User: The target is a CRM domain-containing protein from Verrucomicrobiota.

Target sequence: MPTEITGSQKRQLRGLAQKLEPLLKIGKNGLSQAFIKSASETLDLHELVKVRFTEFKDERKELAKQLAEKTDAHLIAIVGHVAVFYRQNSDVEKRKIRLK

Starting nanobody, numbered sequentially along the chain: EVQVVESGGGLVQPGGSLRLSCAASGFTVSFSMVVIGWYRQAPGNQHERVAIILPADTTLYPDSVKGRFTISRDNAKNTGYLQMNSLKSEDTAVYYCATRDAYDDDDKMKYWGQGTQVTVSS

Folding the sequences together gives this model.
């Protein structure tokens, strides 16, 4: 389970996320193992990642929760059809985001 | 022509279990790309979705049945299932299997079975 983050830290992350573009899209294949692996690798590279729902939009809240669980990430926000995820890199030297 | 047929309903005591089956035929896509949902309707109510299985076997449940109901499918048999455990009197309803091709433009369920009665009573 990821280390709990504070409300203040979530607000910081939402602010940083505003100018990001979605790097991942959930399409007709849903939360496939290949997608989960790609999401985990993208989180390793960027720590803060936007995922766009092009399919299954009515289920996006529950799917976002499942993606967070399966990648051991924090679900930071859902804005429209985009979910925002954060996972701190376990390698301290690779971290790009410093939570205050 | 897509056809959907439910079976497995019946009378059961509170705390009991039932397994519903949803036999589907006529889809032109791999069954793994068929979205299957189970809905229930008690007299005087609108139907409620109690389980859905998406591609990659992603499953979703409302809080009212989470932990008690499990949706699954056997792609080789073109059949979906709903395992219902720890049944309560409030689970009494007609249960419907509904399906659609995940490649359809519309997210609404398209092919519905006739329904199977589940009655939970002492």
């Amino acid at each position: 389970m990821p280390t709990e983050i504070t409300g203040s830290q979530k607000r910081q992350l939402r602010g940083l996320a505003q100018k990001l573009e979605p790097l991942l899209k959930i399409g007709k294949n849903g939360l496939s193992q290949a997608f989960i692996k790609s999401a985990s690798e993208t989180l390793d590279l960027h720590e803060l990642v936007k995922v766009r729902f092009t399919e299954f939009k009515d289920e996006r809240k529950e799917l976002a929760k499942q993606l967070a669980e399966k990648t051991d990430a924090h679900l930071i926000a859902i804005v429209g059809h985009v979910a925002v995820f954060y996972r701190q890199n376990s390698d301290v030297e690779k971290r790009k985001i410093r939570l205050k | 022509e897509v056809q959907v047929v439910e079976s497995g309903g019946g009378l059961v005591q509170p705390g009991g279990s039932l397994r519903l089956s949803c036999a589907a035929s006529g889809f032109t896509v791999s069954f793994s790309m068929v979205v299957i949902g189970w809905y229930r309707q008690a007299p005087g109510n609108q139907h409620e979705r109690v389980a859905i299985i998406l591609p990659a076997d992603t499953t979703l449940y409302p809080d009212s049945v989470k932990g008690r109901f499990t949706i699954s499918r056997d792609n080789a048999k073109n059949t979906g299932y709903l395992q219902m455990n720890s049944l309560k009197s409030e689970d009494t309803a007609v249960y419907y299997c509904a399906t659609r091709d995940a490649y359809d433009d519309d997210d609404k369920m398209k092919y519905w079975g006739q329904g199977t009665q589940v009655t939970v009573s002492s």

Advisor: All structures and effects here are predicted, and none comes from measurement.

User: Following L60R, how does the binder compare with the starting design?

Advisor: It is predicted to bind far worse. Leu60 in the binder's CDR2 rests against target Glu59 and Glu62. Arginine might seem suited to those acids, but the mutant has no reliable pose, suggesting that nonpolar packing matters more here than opposite charge.

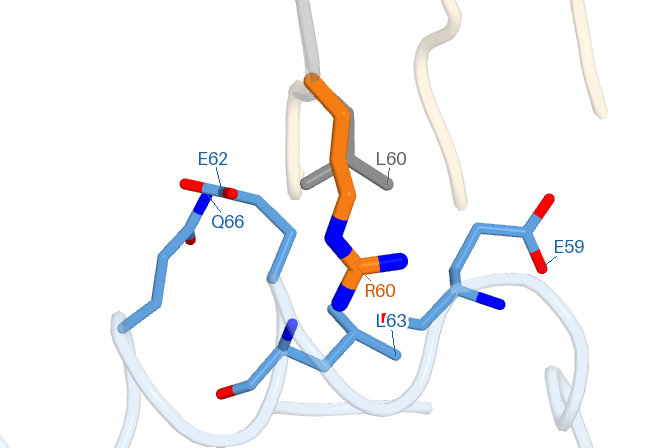
L60R laid onto the earlier pose near target Glu59 and Glu62, with the old side chain gray, the new one orange and target residues blue. Here and below, any dashes link polar atoms that lie close in one sampled model; a bond that most other predictions lack is treated as absent in the text.

User: Does T58F leave the target bound more firmly?

Advisor: No, far less firmly in the model. CDR2's Thr58 only grazes target Leu31, Leu63 and Gln66. With phenylalanine no convincing complex emerges, perhaps because the ring lacks room.

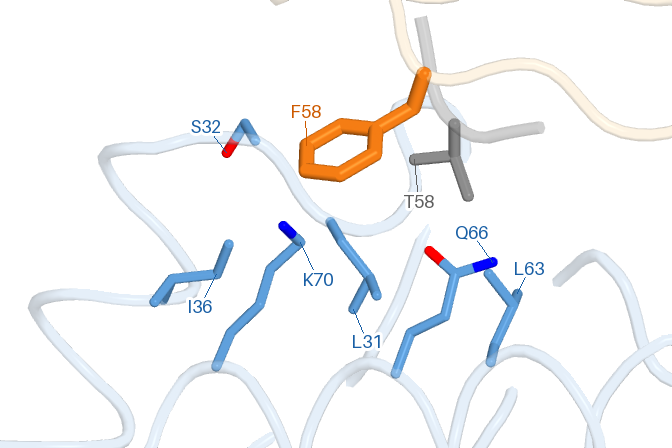
T58F beside target Leu31, Leu63 and Gln66.

User: Can I order A56D without worrying about losing binding?

Advisor: No, predicted binding drops sharply. CDR2's Ala56 sits against target Ser32, and the aspartate mutant cannot be placed with confidence. A larger, charged group may be hard to fit against that loop.

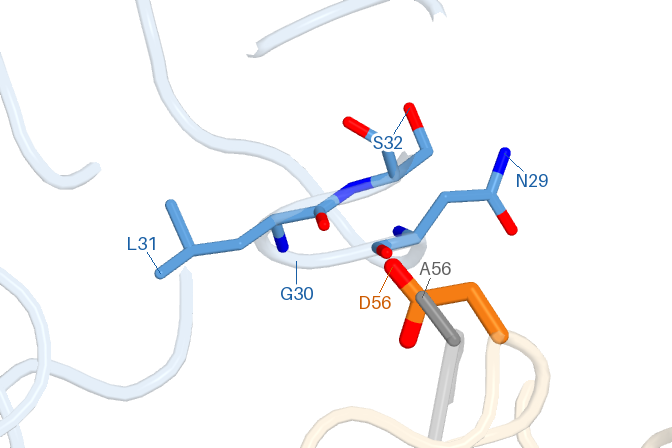
A56D near target Asn29 and Ser32.

User: How does binding compare after D107E?

Advisor: It is predicted to be better, making this mutant the current lead. CDR3's Asp107 lies near the like charge of target Glu55. Glutamate does too, but also packs against Glu55 and hydrogen-bonds to the target's Phe56 backbone, plausibly through its longer reach. Binder Asp104 gains a backbone hydrogen bond to target Lys28, while binder Met33 loses its packing there.

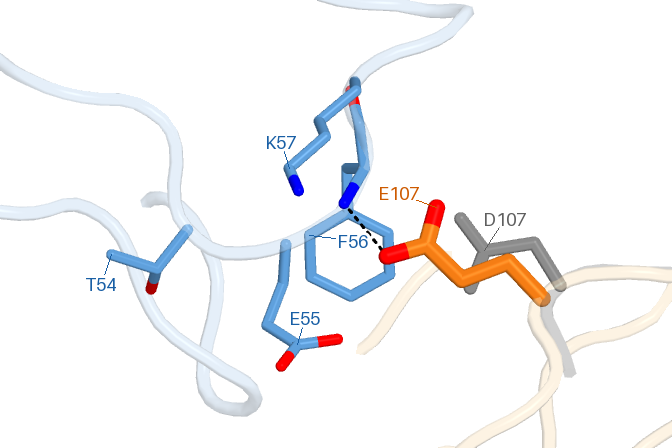
D107E with target Glu55, Phe56 and Lys57.

User: Does L54P hold the target more firmly than the current lead does?

Advisor: No, the expected hold is far weaker. CDR2's Leu54 nestles against target Phe56 and Leu63, whereas proline yields no trustworthy pose. It probably removes hydrophobic contact and may distort the backbone.

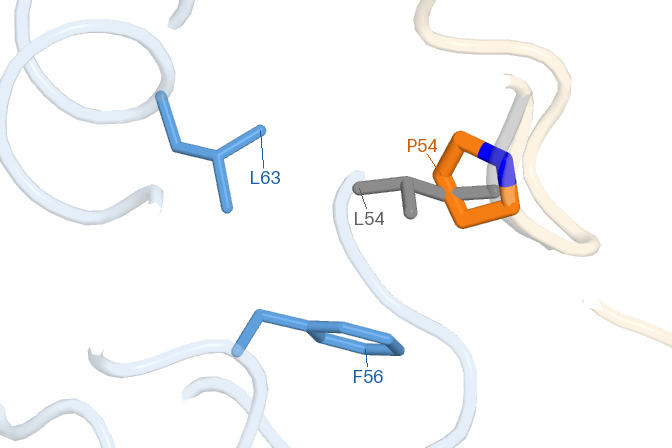
L54P laid onto the earlier pose, with target Phe56 and Leu63.

User: Can I order M33D+E107S without losing binding?

Advisor: No, computed binding falls steeply, with no dependable pose. CDR1's Met33 only brushes target Lys28 and Asn29, while binder Glu107 engages target Glu55 and the Phe56 backbone. Serine may be too short for that, but neither mutation can be blamed alone.

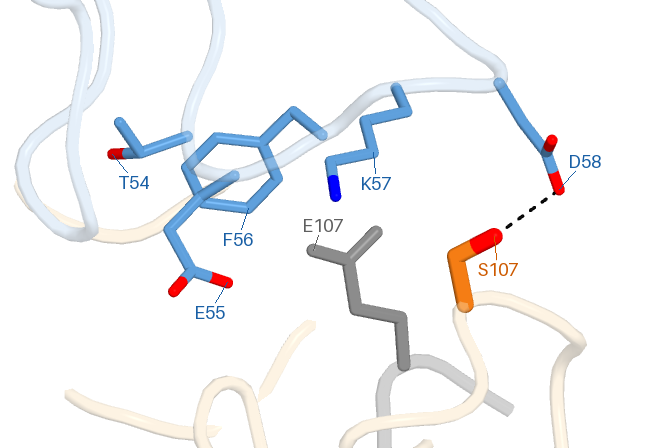
E107S near target Glu55 and Phe56.

User: Following L60F, how does the binder compare with the current lead?

Advisor: It binds worse in the prediction. The ring keeps leucine's contacts with target Glu59 and Glu62 and adds Leu63, but binder Glu107 stops packing against target Glu55. Extra bulk here may disturb the fit elsewhere.

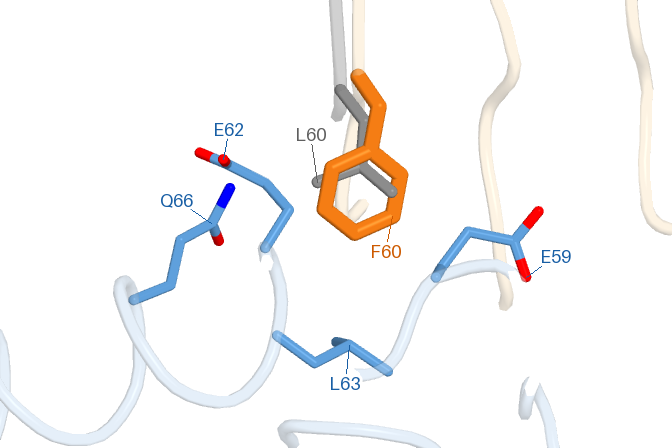
L60F with target Glu59, Glu62 and Leu63.

User: Is the target bound more firmly with Y103P?

Advisor: No, less firmly, as modelled. CDR3's Tyr103 skims target Lys28, while proline packs against Lys28 and Glu55, and binder Met33 regains Lys28. However, binder Asp104 loses its hydrogen bond, and Glu107 loses its Glu55 packing and nears the target's negative Asp58. Proline may reshape the loop unfavourably.

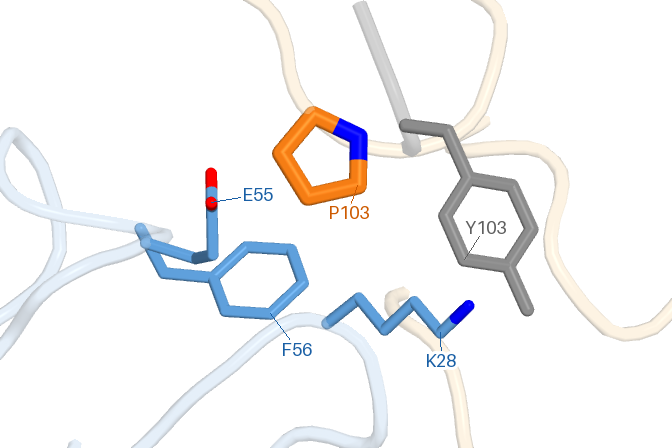
Y103P near target Lys28 and Glu55, with the old binder laid onto the new pose.

User: Can I order L60I without sacrificing binding?

Advisor: Yes, binding is expected to improve, and L60I joins D107E in the current lead. Isoleucine meets the same target residues, Glu59 and Glu62. Binder Met33, Asp104 and Glu107 shift their contacts just as with Y103P, which fares worse, so the contacts do not explain the gain.

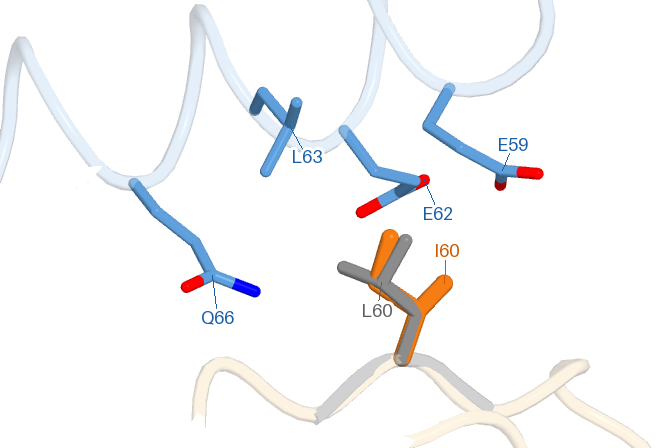
L60I beside target Glu59 and Glu62.

User: How does P55N compare with the current lead?

Advisor: Its predicted binding is far worse. CDR2's Pro55 lies against target Asn29 and Phe56, and asparagine leaves the docking uncertain. The rigid, nonpolar ring probably supplies both packing and loop shape.

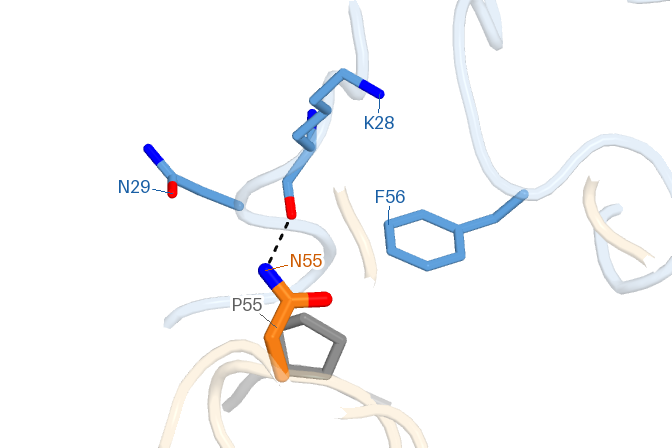
P55N with target Asn29 and Phe56.

User: Does A102H give a firmer hold?

Advisor: No, the modelled hold is much weaker. CDR3's Ala102 makes only glancing contact with target Lys28, and histidine gives no credible pose. So faint a contact leaves the loss unexplained.

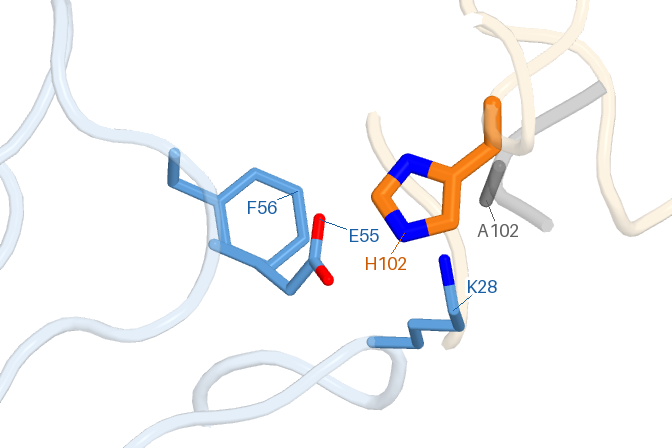
A102H near target Lys28, Glu55 and Phe56.

User: Can I order D101S+D104N and keep binding?

Advisor: Yes, predicted binding improves, and both enter the current lead. Before and after, CDR3 position 101 has no steady target contact and 104 only grazes target Lys28. Binder Glu107, though, gains packing against target Lys57 and a hydrogen bond to the Asp58 backbone. Removing negative charge may settle the loop beside this acidic stretch, but neither mutation is tested alone.

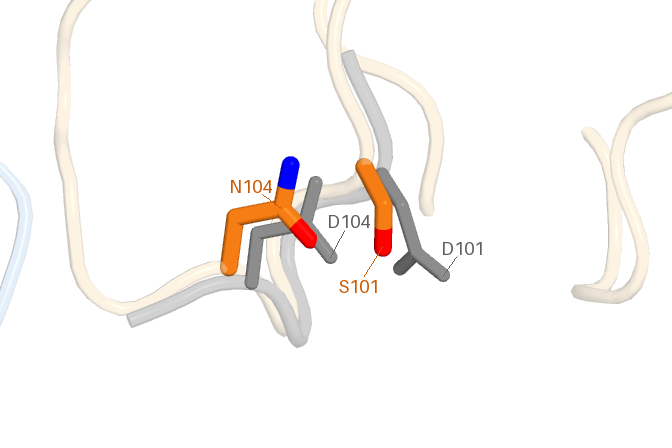
D101S+D104N, with no target residue close enough to draw.

User: Following R100K, how does binding compare?

Advisor: It is computed to be worse. CDR3's Arg100 brushes target Phe56, while lysine makes no lasting contact. Binder Glu107 loses its Phe56 packing and its hydrogen bonds to the target backbone at Phe56 and Lys57. Binder Asp105 gains a salt bridge with target Lys28 but approaches Glu55. Since lysine keeps the charge, arginine's shape may be what supports the loop.

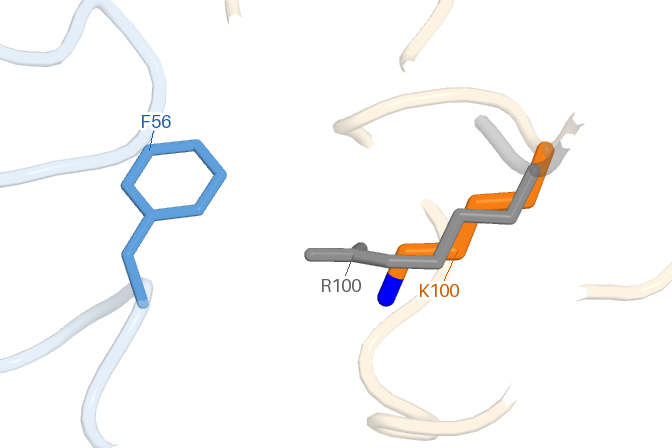
R100K beside target Phe56.

User: Does A56T leave the target more firmly bound?

Advisor: No, far less firmly, by prediction. Threonine keeps alanine's contact with target Ser32, packs against Asn29 and hydrogen-bonds to its backbone. Yet binder Pro55 loses Asn29, and Glu107 loses its packing with target Lys57 and its bond to Asp58. Even modest bulk here appears to displace other contacts.

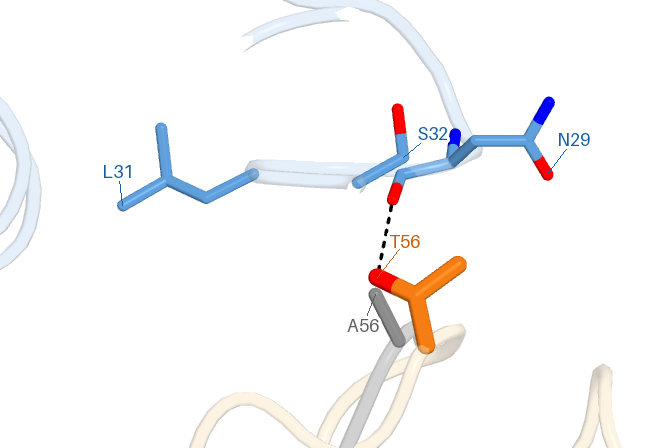
A56T with target Asn29 and Ser32.

User: Can I order L54V without weakening binding?

Advisor: No, binding is expected to drop. The shorter valine keeps target Phe56 but misses Leu63, which binder Thr58 now meets. Binder Ala56 leaves target Ser32, while Glu107 loses its Lys57 packing and Asp58 bond and nears target Glu59, another acid. Leucine's length seems to help seat the binder.

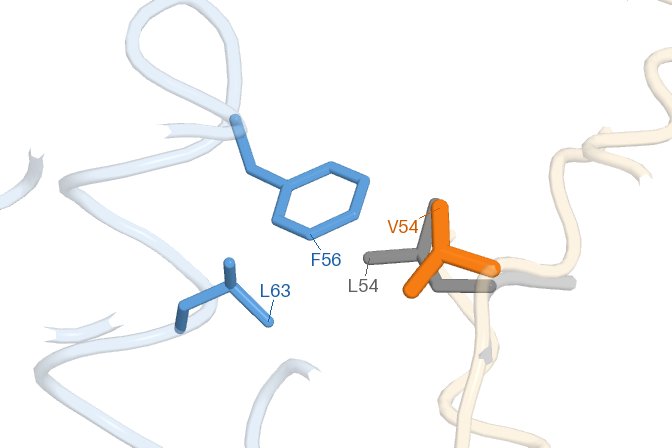
L54V with target Phe56 and Leu63.

User: How does A102H+Y103L compare with the current lead?

Advisor: It is predicted to bind worse. Histidine packs against target Lys28, which alanine only skims, and leucine keeps tyrosine's contact there. Binder Met33 loses Lys28, and Glu107 again loses its Lys57 packing and Asp58 bond. Crowding around Lys28 is possible, though the mutations' effects cannot be separated.

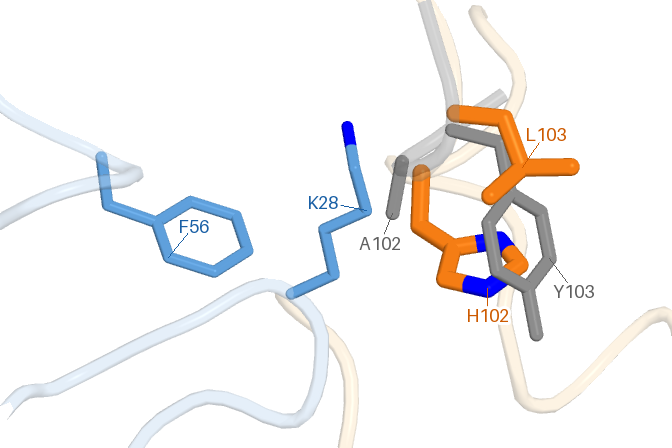
A102H+Y103L near target Lys28 and Phe56.

User: Which design is best overall?

Advisor: L60I+D101S+D104N+D107E, which has a confidently modelled interface and is predicted to bind far better than the start.

Its sequence: EVQVVESGGGLVQPGGSLRLSCAASGFTVSFSMVVIGWYRQAPGNQHERVAIILPADTTIYPDSVKGRFTISRDNAKNTGYLQMNSLKSEDTAVYYCATRSAYNDDEKMKYWGQGTQVTVSS

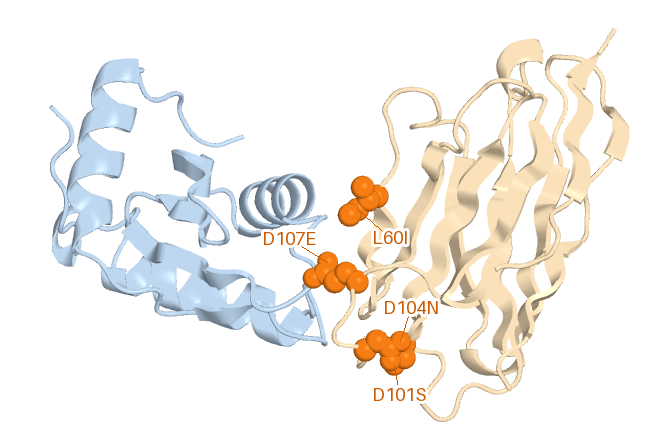
The final complex, with the target pale blue, the binder pale orange and side chains that differ from the start as orange spheres.

User: What does this target want from a binder?

Advisor: The predictions favour a snug, nonpolar CDR2: Leu54 spanning target Phe56 and Leu63, rigid Pro55 against Asn29 and Phe56, small Ala56 at Ser32, and aliphatic Ile60 on Glu59 and Glu62. Alongside, framework Arg49 forms a salt bridge with target Glu59, and binder Thr59 makes a backbone hydrogen bond to Gln66, though neither is varied.

In CDR3, they favour glutamate at 107, long enough to reach the target backbone from Phe56 to Asp58, with Arg100 retained and the neutral pair Ser101 and Asn104. Binder Met33 and Tyr103 rest against target Lys28.

They disfavour added bulk at binder positions 56, 58 and 102, arginine or phenylalanine at 60, proline at 54 or 103, shortening Leu54 and swapping Pro55 for asparagine.